The target is an anti-sigma factor antagonist from Acidobacteriota. The site studied here is a mostly helical surface, bordered by loop and strand residues, where a hydrophobic patch lies beside positively charged side chains.

Target sequence: MPVSLRKQGSVAILELNGKLSLGNSLEEFRAKWSDAVATGARDLVINLTRVPMVDSSGIGSLIRCHSAVTAAGGKVRLVGVGEMVRQSLKVTRLERVFEFYGDEASALASLGASA

The binder, a nanobody of 126 residues, began as: QVQLVESGGGLVQAGGSLRLSCAVSGRTSDIDALGWFRQAPGKEREFVATILVILDLKLYADSVKGRFTISRDTAKNMVFLQMNSLKIEDTALYYCAVDTPDSSGKVYRPENYNYWGQGTQVTVSS

Modelled complex:
Amino acid sequence: MPVSLRKQGSVAILELNGKLSLGNSLEEFRAKWSDAVATGARDLVINLTRVPMVDSSGIGSLIRCHSAVTAAGGKVRLVGVGEMVRQSLKVTRLERVFEFYGDEASALASLGASA
Amino acid sequence: QVQLVESGGGLVQAGGSLRLSCAVSGRTSDIDALGWFRQAPGKEREFVATILVILDLKLYADSVKGRFTISRDTAKNMVFLQMNSLKIEDTALYYCAVDTPDSSGKVYRPENYNYWGQGTQVTVSS
């Protein structure tokens, strides 16, 4: 699963392409968010527009990411969450924890990153 | 349908520790989130810590991370807040709160909690 990393100020933007599920996708995701934090990012935008599904291992990976970023004092924003992924987050009650946005611009605005 | 009773508050010196307890009774099978909030004089009620029950996921306010630990004893319907390295700024009335599964709002917002205890006072002195 390709994961691209972009930066805008102290915000890292991770764009995932493919299923977030048991297998190499979890380590690729962890490696990218770890690199972003290690190189100075405080806040994380996770763009899930091209993620069609998340299994239970993928849910665990999102939780670990959220915990790691917030432990360092940052915030996490989810972008472009499709209905299948949204339902997976709903049944685990994680919609009460994650902040959802339709696009990267609105997620960045929520973090004060618009200039 | 749910009743909450806090205990364990008191006077403590800065740097000290306290453990708060919350006894939860009534219809406890419908609990989705259990949390601690606090209110200092003249301030709004603020989030301290919460447990989202289904995943036992614990969330903390930035001001208490690394110092406070939320936990629960499901068999005894108890919720605890271990408070270490207490600061003068932690002085507040501490409330236990419970929310049910029909809420869709964020667990760190006090307006999303349906049931509240009477509070227990924590006072931190220099």

All structures and outcomes below are computed predictions, and real binding may differ. Residues are numbered sequentially along each chain, not by an antibody scheme.

In the starting model, the binder's CDR2 loop laid hydrophobic side chains against target I63, T92, R93, L94 and V97. CDR1 and CDR3 met target R93 and R96 through salt bridges and backbone hydrogen bonds. Each candidate added mutations to the running best, initially this design, and was compared with it.

## Candidate 1: A33L and L55V

Binder A33, in CDR1, had no consistent target contact, while L55, in CDR2, rested against target I63 and L94. Mutating both was predicted to stabilize the complex, and this became the running best. L33 reached target R96, and the shorter V55 kept I63 but lost L94. Leucine may have supported the hydrocarbon stem of the arginine, although either mutation could have supplied the gain.

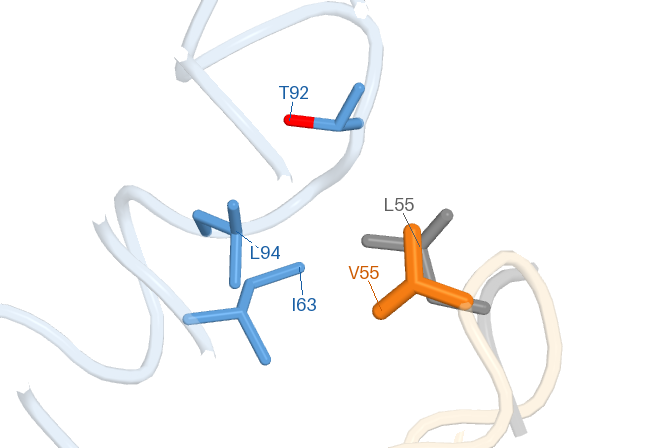
L55V beside target I63, T92 and L94, with the old side chain gray, the new one orange and target residues blue. Dashes in these pictures mark polar contacts in a single prediction; the description keeps to bonds found in a majority of the models.

## Candidate 2: D99R and T100Y

In CDR3, binder D99 formed a salt bridge with target R96, which T100 only grazed. These mutations were predicted to destabilize the complex greatly and were dropped. The binder could no longer be placed reliably. Putting a positive charge where an acid had faced arginine was a likely cause, though the bulky tyrosine may have contributed.

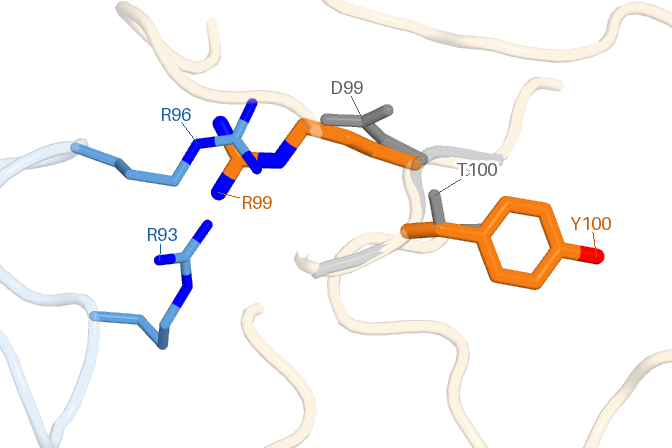
D99R and T100Y overlaid on the earlier design's pose, near target R93 and R96.

## Candidate 3: L52I and V107S

Binder L52, in CDR2, lay against target R93. V107, in CDR3, touched target R96 and shared a backbone-to-backbone hydrogen bond with it. A large destabilization was predicted, leaving the running best unchanged. No dependable arrangement emerged. Serine retains the backbone groups for that bond, so lost hydrophobic packing at 107 or altered branching at 52 seemed the likelier explanation.

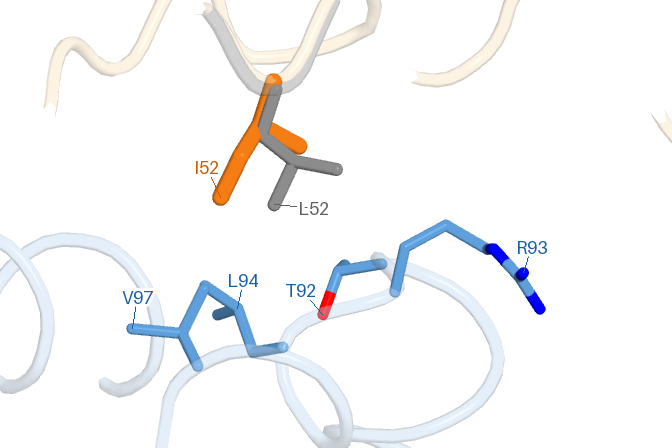
L52I superimposed on the earlier design's pose, with target T92, R93, L94 and V97.

## Candidate 4: D32E and G105Q

Binder D32, in CDR1, formed salt bridges with target R93 and R96, and the backbone of G105, in CDR3, hydrogen-bonded to R96. The pair was predicted to destabilize the complex severely and was discarded. Both positions kept their contacts, but binder P101 lost its backbone hydrogen bond to R93. A longer acid or the loss of glycine's flexibility may have strained the loops, though the contacts hardly explained so large an effect.

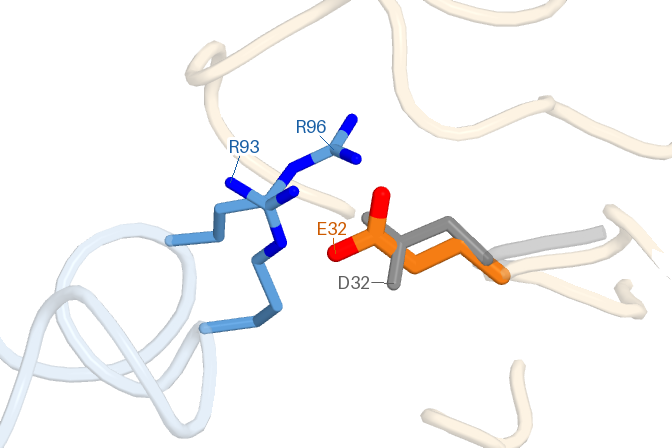
D32E with target R93 and R96.

## Candidate 5: L57F and Y108F

Binder L57, in CDR2, sat against target V97, while Y108, in CDR3, by now only brushed target E99. The prediction was a less stable complex, so neither mutation was kept. F57 touched target I63, H66 and L94 as well as V97, and F108 had no lasting contact. Broader packing was thus no guarantee of improvement. The ring at 57 may have fitted awkwardly, or the hydroxyl at 108 may have mattered.

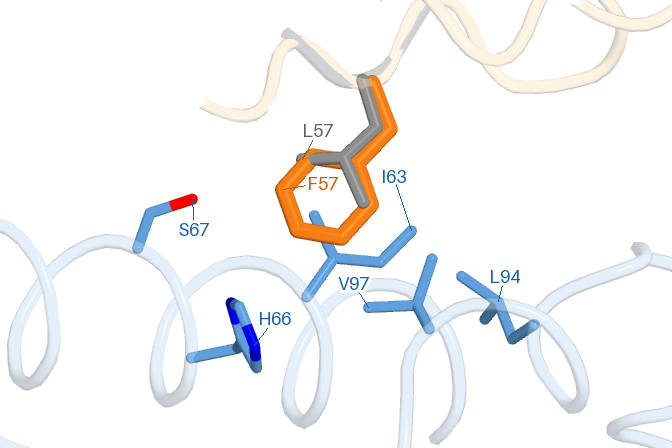
L57F among target I63, H66, S67, L94 and V97.

## Candidate 6: S103W and S104E

In CDR3, the backbone of binder S103 hydrogen-bonded to target R93, and S104 lightly touched R93 and R96. Replacing these serines was predicted to destabilize the complex, and the running best stood. The backbone of W103 bonded to R96 instead, while E104 skimmed R96 without forming a salt bridge. The loop perhaps shifted to accommodate tryptophan, with little return from the added charge.

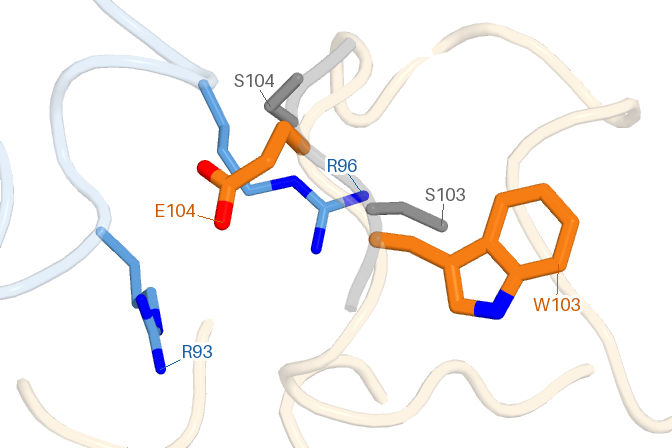
S103W and S104E near target R93 and R96.

## Candidate 7: L57Y and N112E

Binder L57 still leaned on target V97, and N112, in CDR3, made only glancing contact with target R96. Together, the mutations were predicted to stabilize the complex, and both entered the running best.

Y57 lay against target I63, H66 and S67, hydrogen-bonding to H66 and the backbone of S67. E112 formed a salt bridge with R96, and binder S103 gained a backbone hydrogen bond to that arginine. Tyrosine offers a hydroxyl that phenylalanine lacks, which plausibly suited this partly polar surface, but the new charge pair could equally have explained the gain.

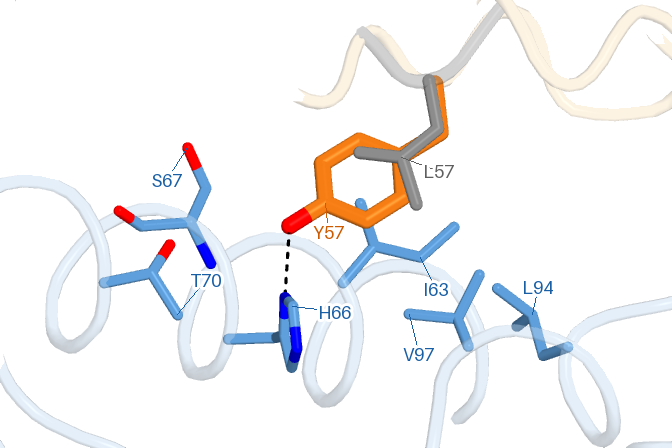
L57Y among target I63, H66, S67, T70, L94 and V97.

## Candidate 8: Y57I and K106G

Binder Y57 contacted target I63, H66 and S67. K106, in CDR3, lay along target R96 and hydrogen-bonded to the backbones of E95 and F98. The mutations were predicted to destabilize the complex sharply and were not retained. The binder's placement became uncertain, possibly because isoleucine could not reproduce tyrosine's hydrogen bonds, while glycine removed the lysine side chain and loosened the loop.

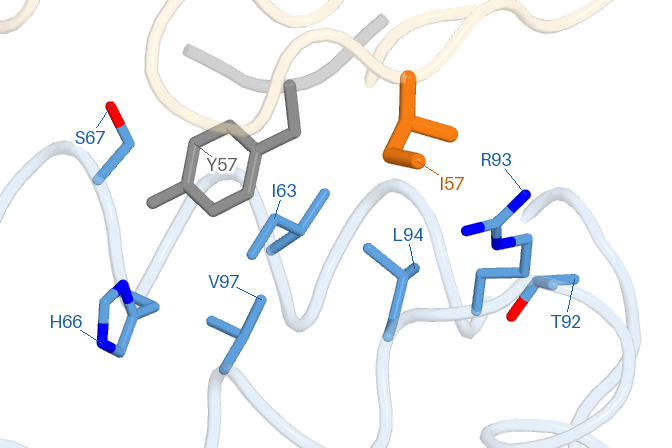
Y57I with nearby target residues, including I63, H66 and S67.

## Candidate 9: L33W and L52M

Binder L33 touched target R96, and L52 now rested on both R93 and L94. A far less stable complex was predicted, so both leucines stayed. There was no trustworthy model of the new contacts. Tryptophan may have crowded R96, or flexible methionine may have filled leucine's space poorly.

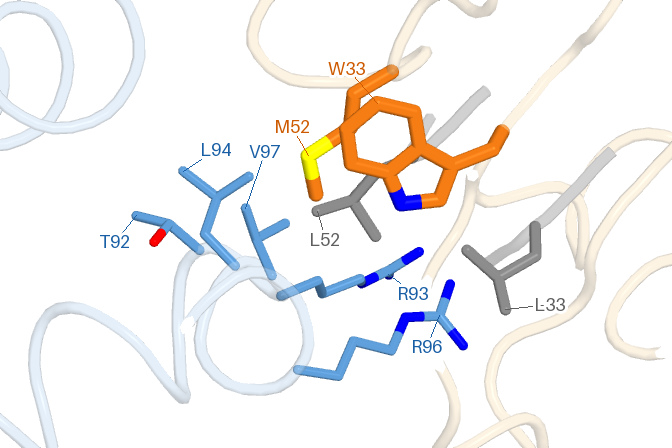
L33W and L52M with target T92, R93, L94, R96 and V97.

## Candidate 10: L52F and Y108K

Binder L52 packed against target R93 and L94, whereas Y108 no longer had a regular partner. This combination was predicted to destabilize the complex strongly and was set aside. It yielded no clear binding geometry. Phenylalanine could have been too large for position 52, and lysine added positive charge facing an already basic site.

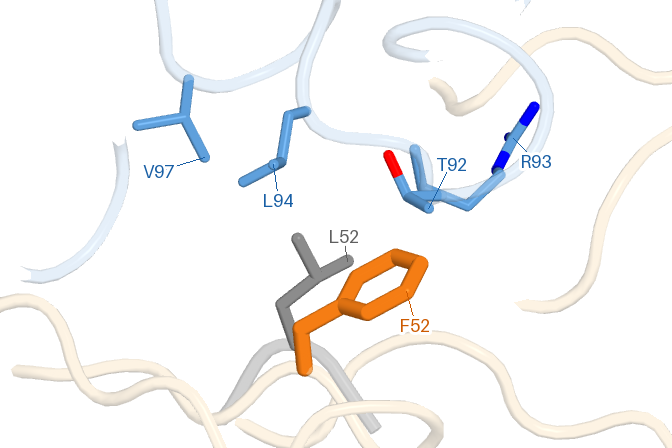
L52F laid onto the earlier design's pose, beside target T92, R93, L94 and V97.

## Candidate 11: V55P and Y57W

Binder V55 touched target I63 and T92, near the contacts of Y57 with I63, H66 and S67. Mutating the two brought a large predicted destabilization, and the running best was unchanged. The binder found no convincing position. Proline may have distorted CDR2 by restricting its backbone, while tryptophan added bulk and removed the tyrosine hydroxyl.

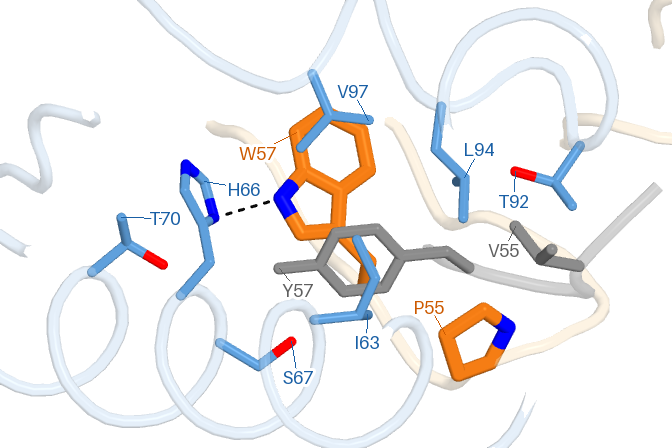
V55P and Y57W with target residues including I63, H66, S67 and T92.

## Candidate 12: S104G and Y108S

Binder S104 grazed target R93, E95 and R96, and Y108 made no persistent contact. The smaller residues were predicted to destabilize the complex and were not carried forward. G104 still brushed R93 and R96, and S108 gained no partner. The contacts did little to explain the result, though CDR3 may have become less ordered.

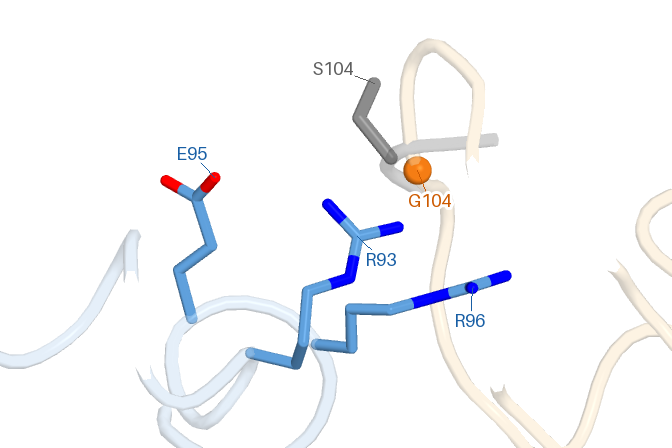
S104G beside target R93, E95 and R96.

## Candidate 13: Y57W and L59Y

Binder Y57 hydrogen-bonded to target H66 and S67, while L59, also in CDR2, covered target V97. These mutations were predicted to destabilize the complex greatly, and neither was adopted. The new contacts could not be assigned with confidence. Both candidates carrying W57 had now fared badly, suggesting a poor fit for tryptophan, although neither tested it alone.

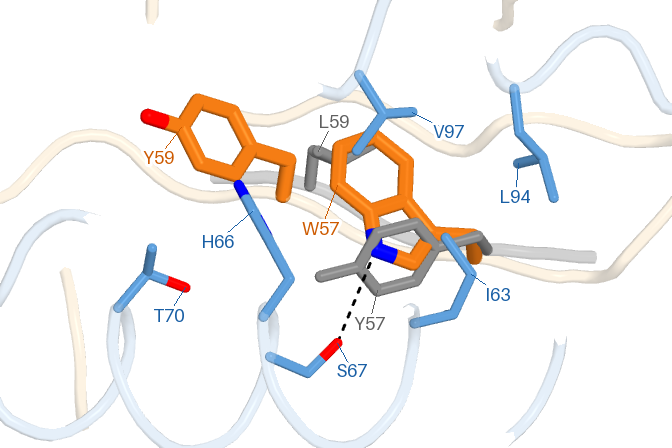
Y57W and L59Y with target I63, H66, S67, T70, L94 and V97.

## Candidate 14: Y57N and L59M

The same binder positions changed again, Y57 on target I63, H66 and S67, and L59 on V97. The complex was predicted to be much less stable, so the running best remained. No reliable docked structure resulted. Asparagine can form hydrogen bonds but probably lacked tyrosine's reach and packing surface, and methionine may have suited V97 less well.

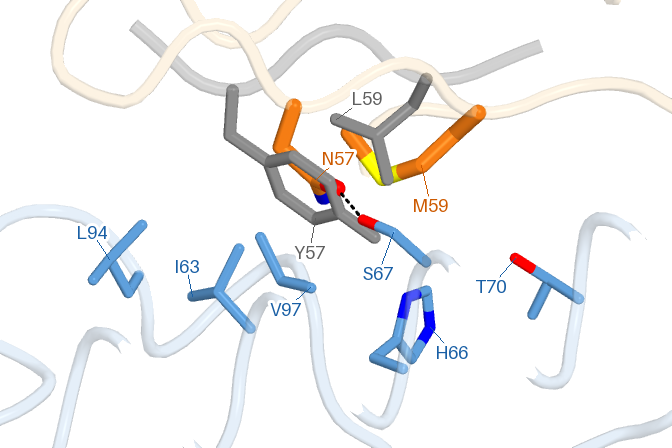
Y57N and L59M with target I63, H66, S67, T70, L94 and V97.

## Candidate 15: L33V and Y108F

Binder L33 rested against target R96, while Y108 lacked a steady contact. Trimming both was predicted to destabilize the complex, and the candidate was dropped. V33 only just reached R96, and F108 remained unengaged. Binder D32 lost its salt bridge to R96 and I54 lost its packing against target T92 and R93, although L52 gained target V97. Leucine's length may have helped to seat the surrounding interface.

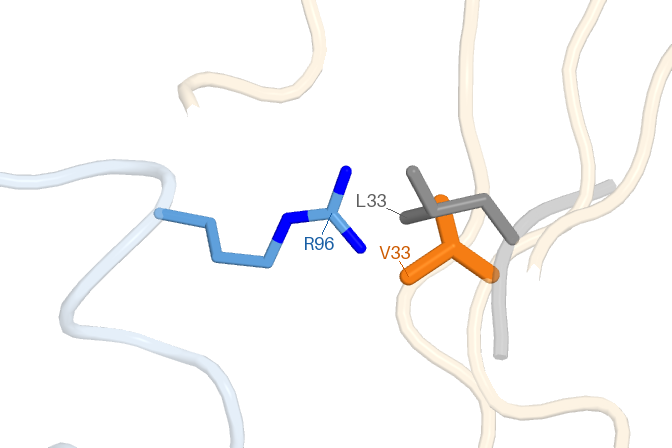
L33V next to target R96.

## Candidate 16: P101K and S104T

In CDR3, the backbone of binder P101 hydrogen-bonded to target R93, and S104 skimmed R93, E95 and R96. This pair was predicted to stabilize the complex and joined the running best. K101 had no regular target contact and T104 only brushed E95 and R96, but binder D102 gained a salt bridge with R93. The benefit was probably indirect, with one or both mutations letting the loop present an acid it already carried.

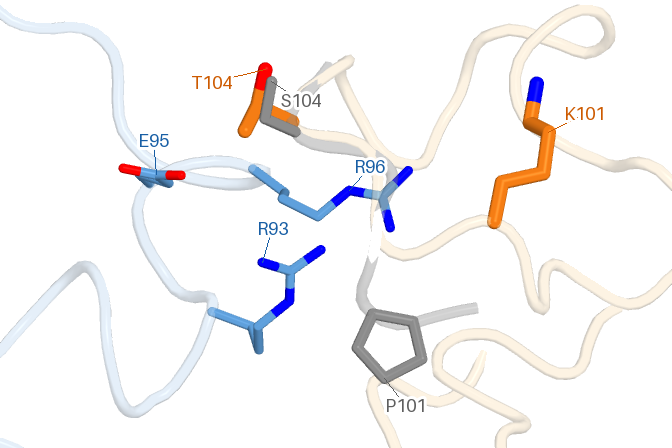
P101K and S104T near target R93, E95 and R96.

## Candidate 17: L52M and V107D

Binder L52 lay on target R93 and L94, and V107 held R96 through packing and a backbone hydrogen bond. A severe destabilization was predicted, and both mutations were discarded. The binding arrangement was unresolved. Although aspartate complements arginine in charge, position 107 may have needed a hydrophobic side chain, and methionine at 52 was again a possible cause.

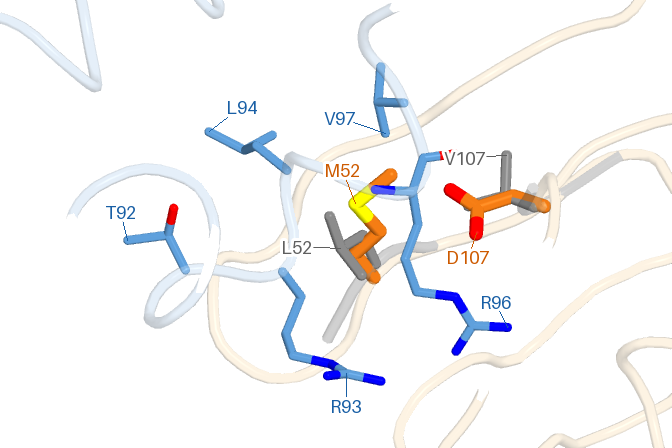
L52M and V107D overlaid on the earlier design's pose, with target T92, R93, L94, R96 and V97.

## Candidate 18: Y57H and D99Y

Binder Y57 engaged target I63, H66 and S67, and D99 paired with target R96. The mutations were predicted to destabilize the complex heavily and were not kept. The binder could not be positioned with any certainty. Tyrosine at 99 removed the charge needed for the salt bridge, and histidine at 57 may have been too short to preserve the hydrogen bonds.

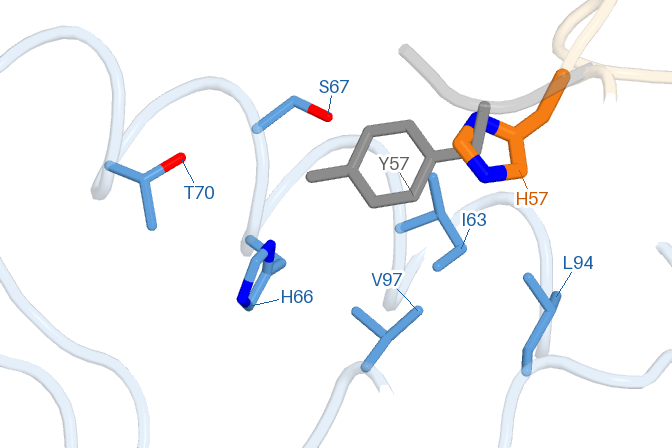
Y57H among target I63, H66, S67, T70, L94 and V97.

## The final design

Candidate 16 was the overall best, carrying A33L, L55V, L57Y, P101K, S104T and N112E. Its interface was modelled with confidence, and the complex was predicted to be far more stable than at the start.

Final sequence: QVQLVESGGGLVQAGGSLRLSCAVSGRTSDIDLLGWFRQAPGKEREFVATILVIVDYKLYADSVKGRFTISRDTAKNMVFLQMNSLKIEDTALYYCAVDTKDSTGKVYRPEEYNYWGQGTQVTVSS

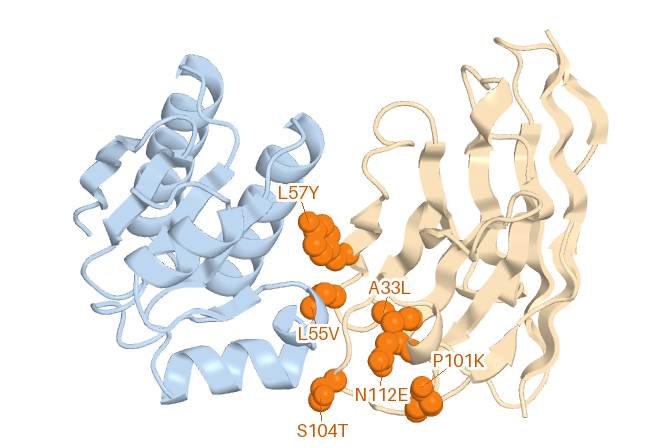
The whole final complex, with the target pale blue, the binder pale orange and side chains that differ from the start as orange spheres.

## What this target wants from a binder

The predictions favored surrounding target R93 and R96 with acids, supplied by binder D32, D99, D102 and E112, while L33, L52, I54 and V107 provided aliphatic packing. The backbones of binder S103, G105 and V107 added hydrogen bonds, and K106 reached the target backbone at E95 and F98.

On the neighbouring helical surface, they favored tyrosine at binder position 57, combining packing with hydrogen bonds, flanked by modest hydrophobic residues at 55 and 59. Framework residues D62 and K65 contacted target K75 and T70, respectively, but were never varied.

The predictions argued against removing the acid at binder position 99, making 107 polar, replacing L52, Y57 or K106, or adding bulk at 103 and 105. Leucine at 33 fared better than valine or tryptophan, and every candidate that changed Y108 lost ground despite its sparse contacts. Because mutations always came in pairs, these single-position preferences remain inferences.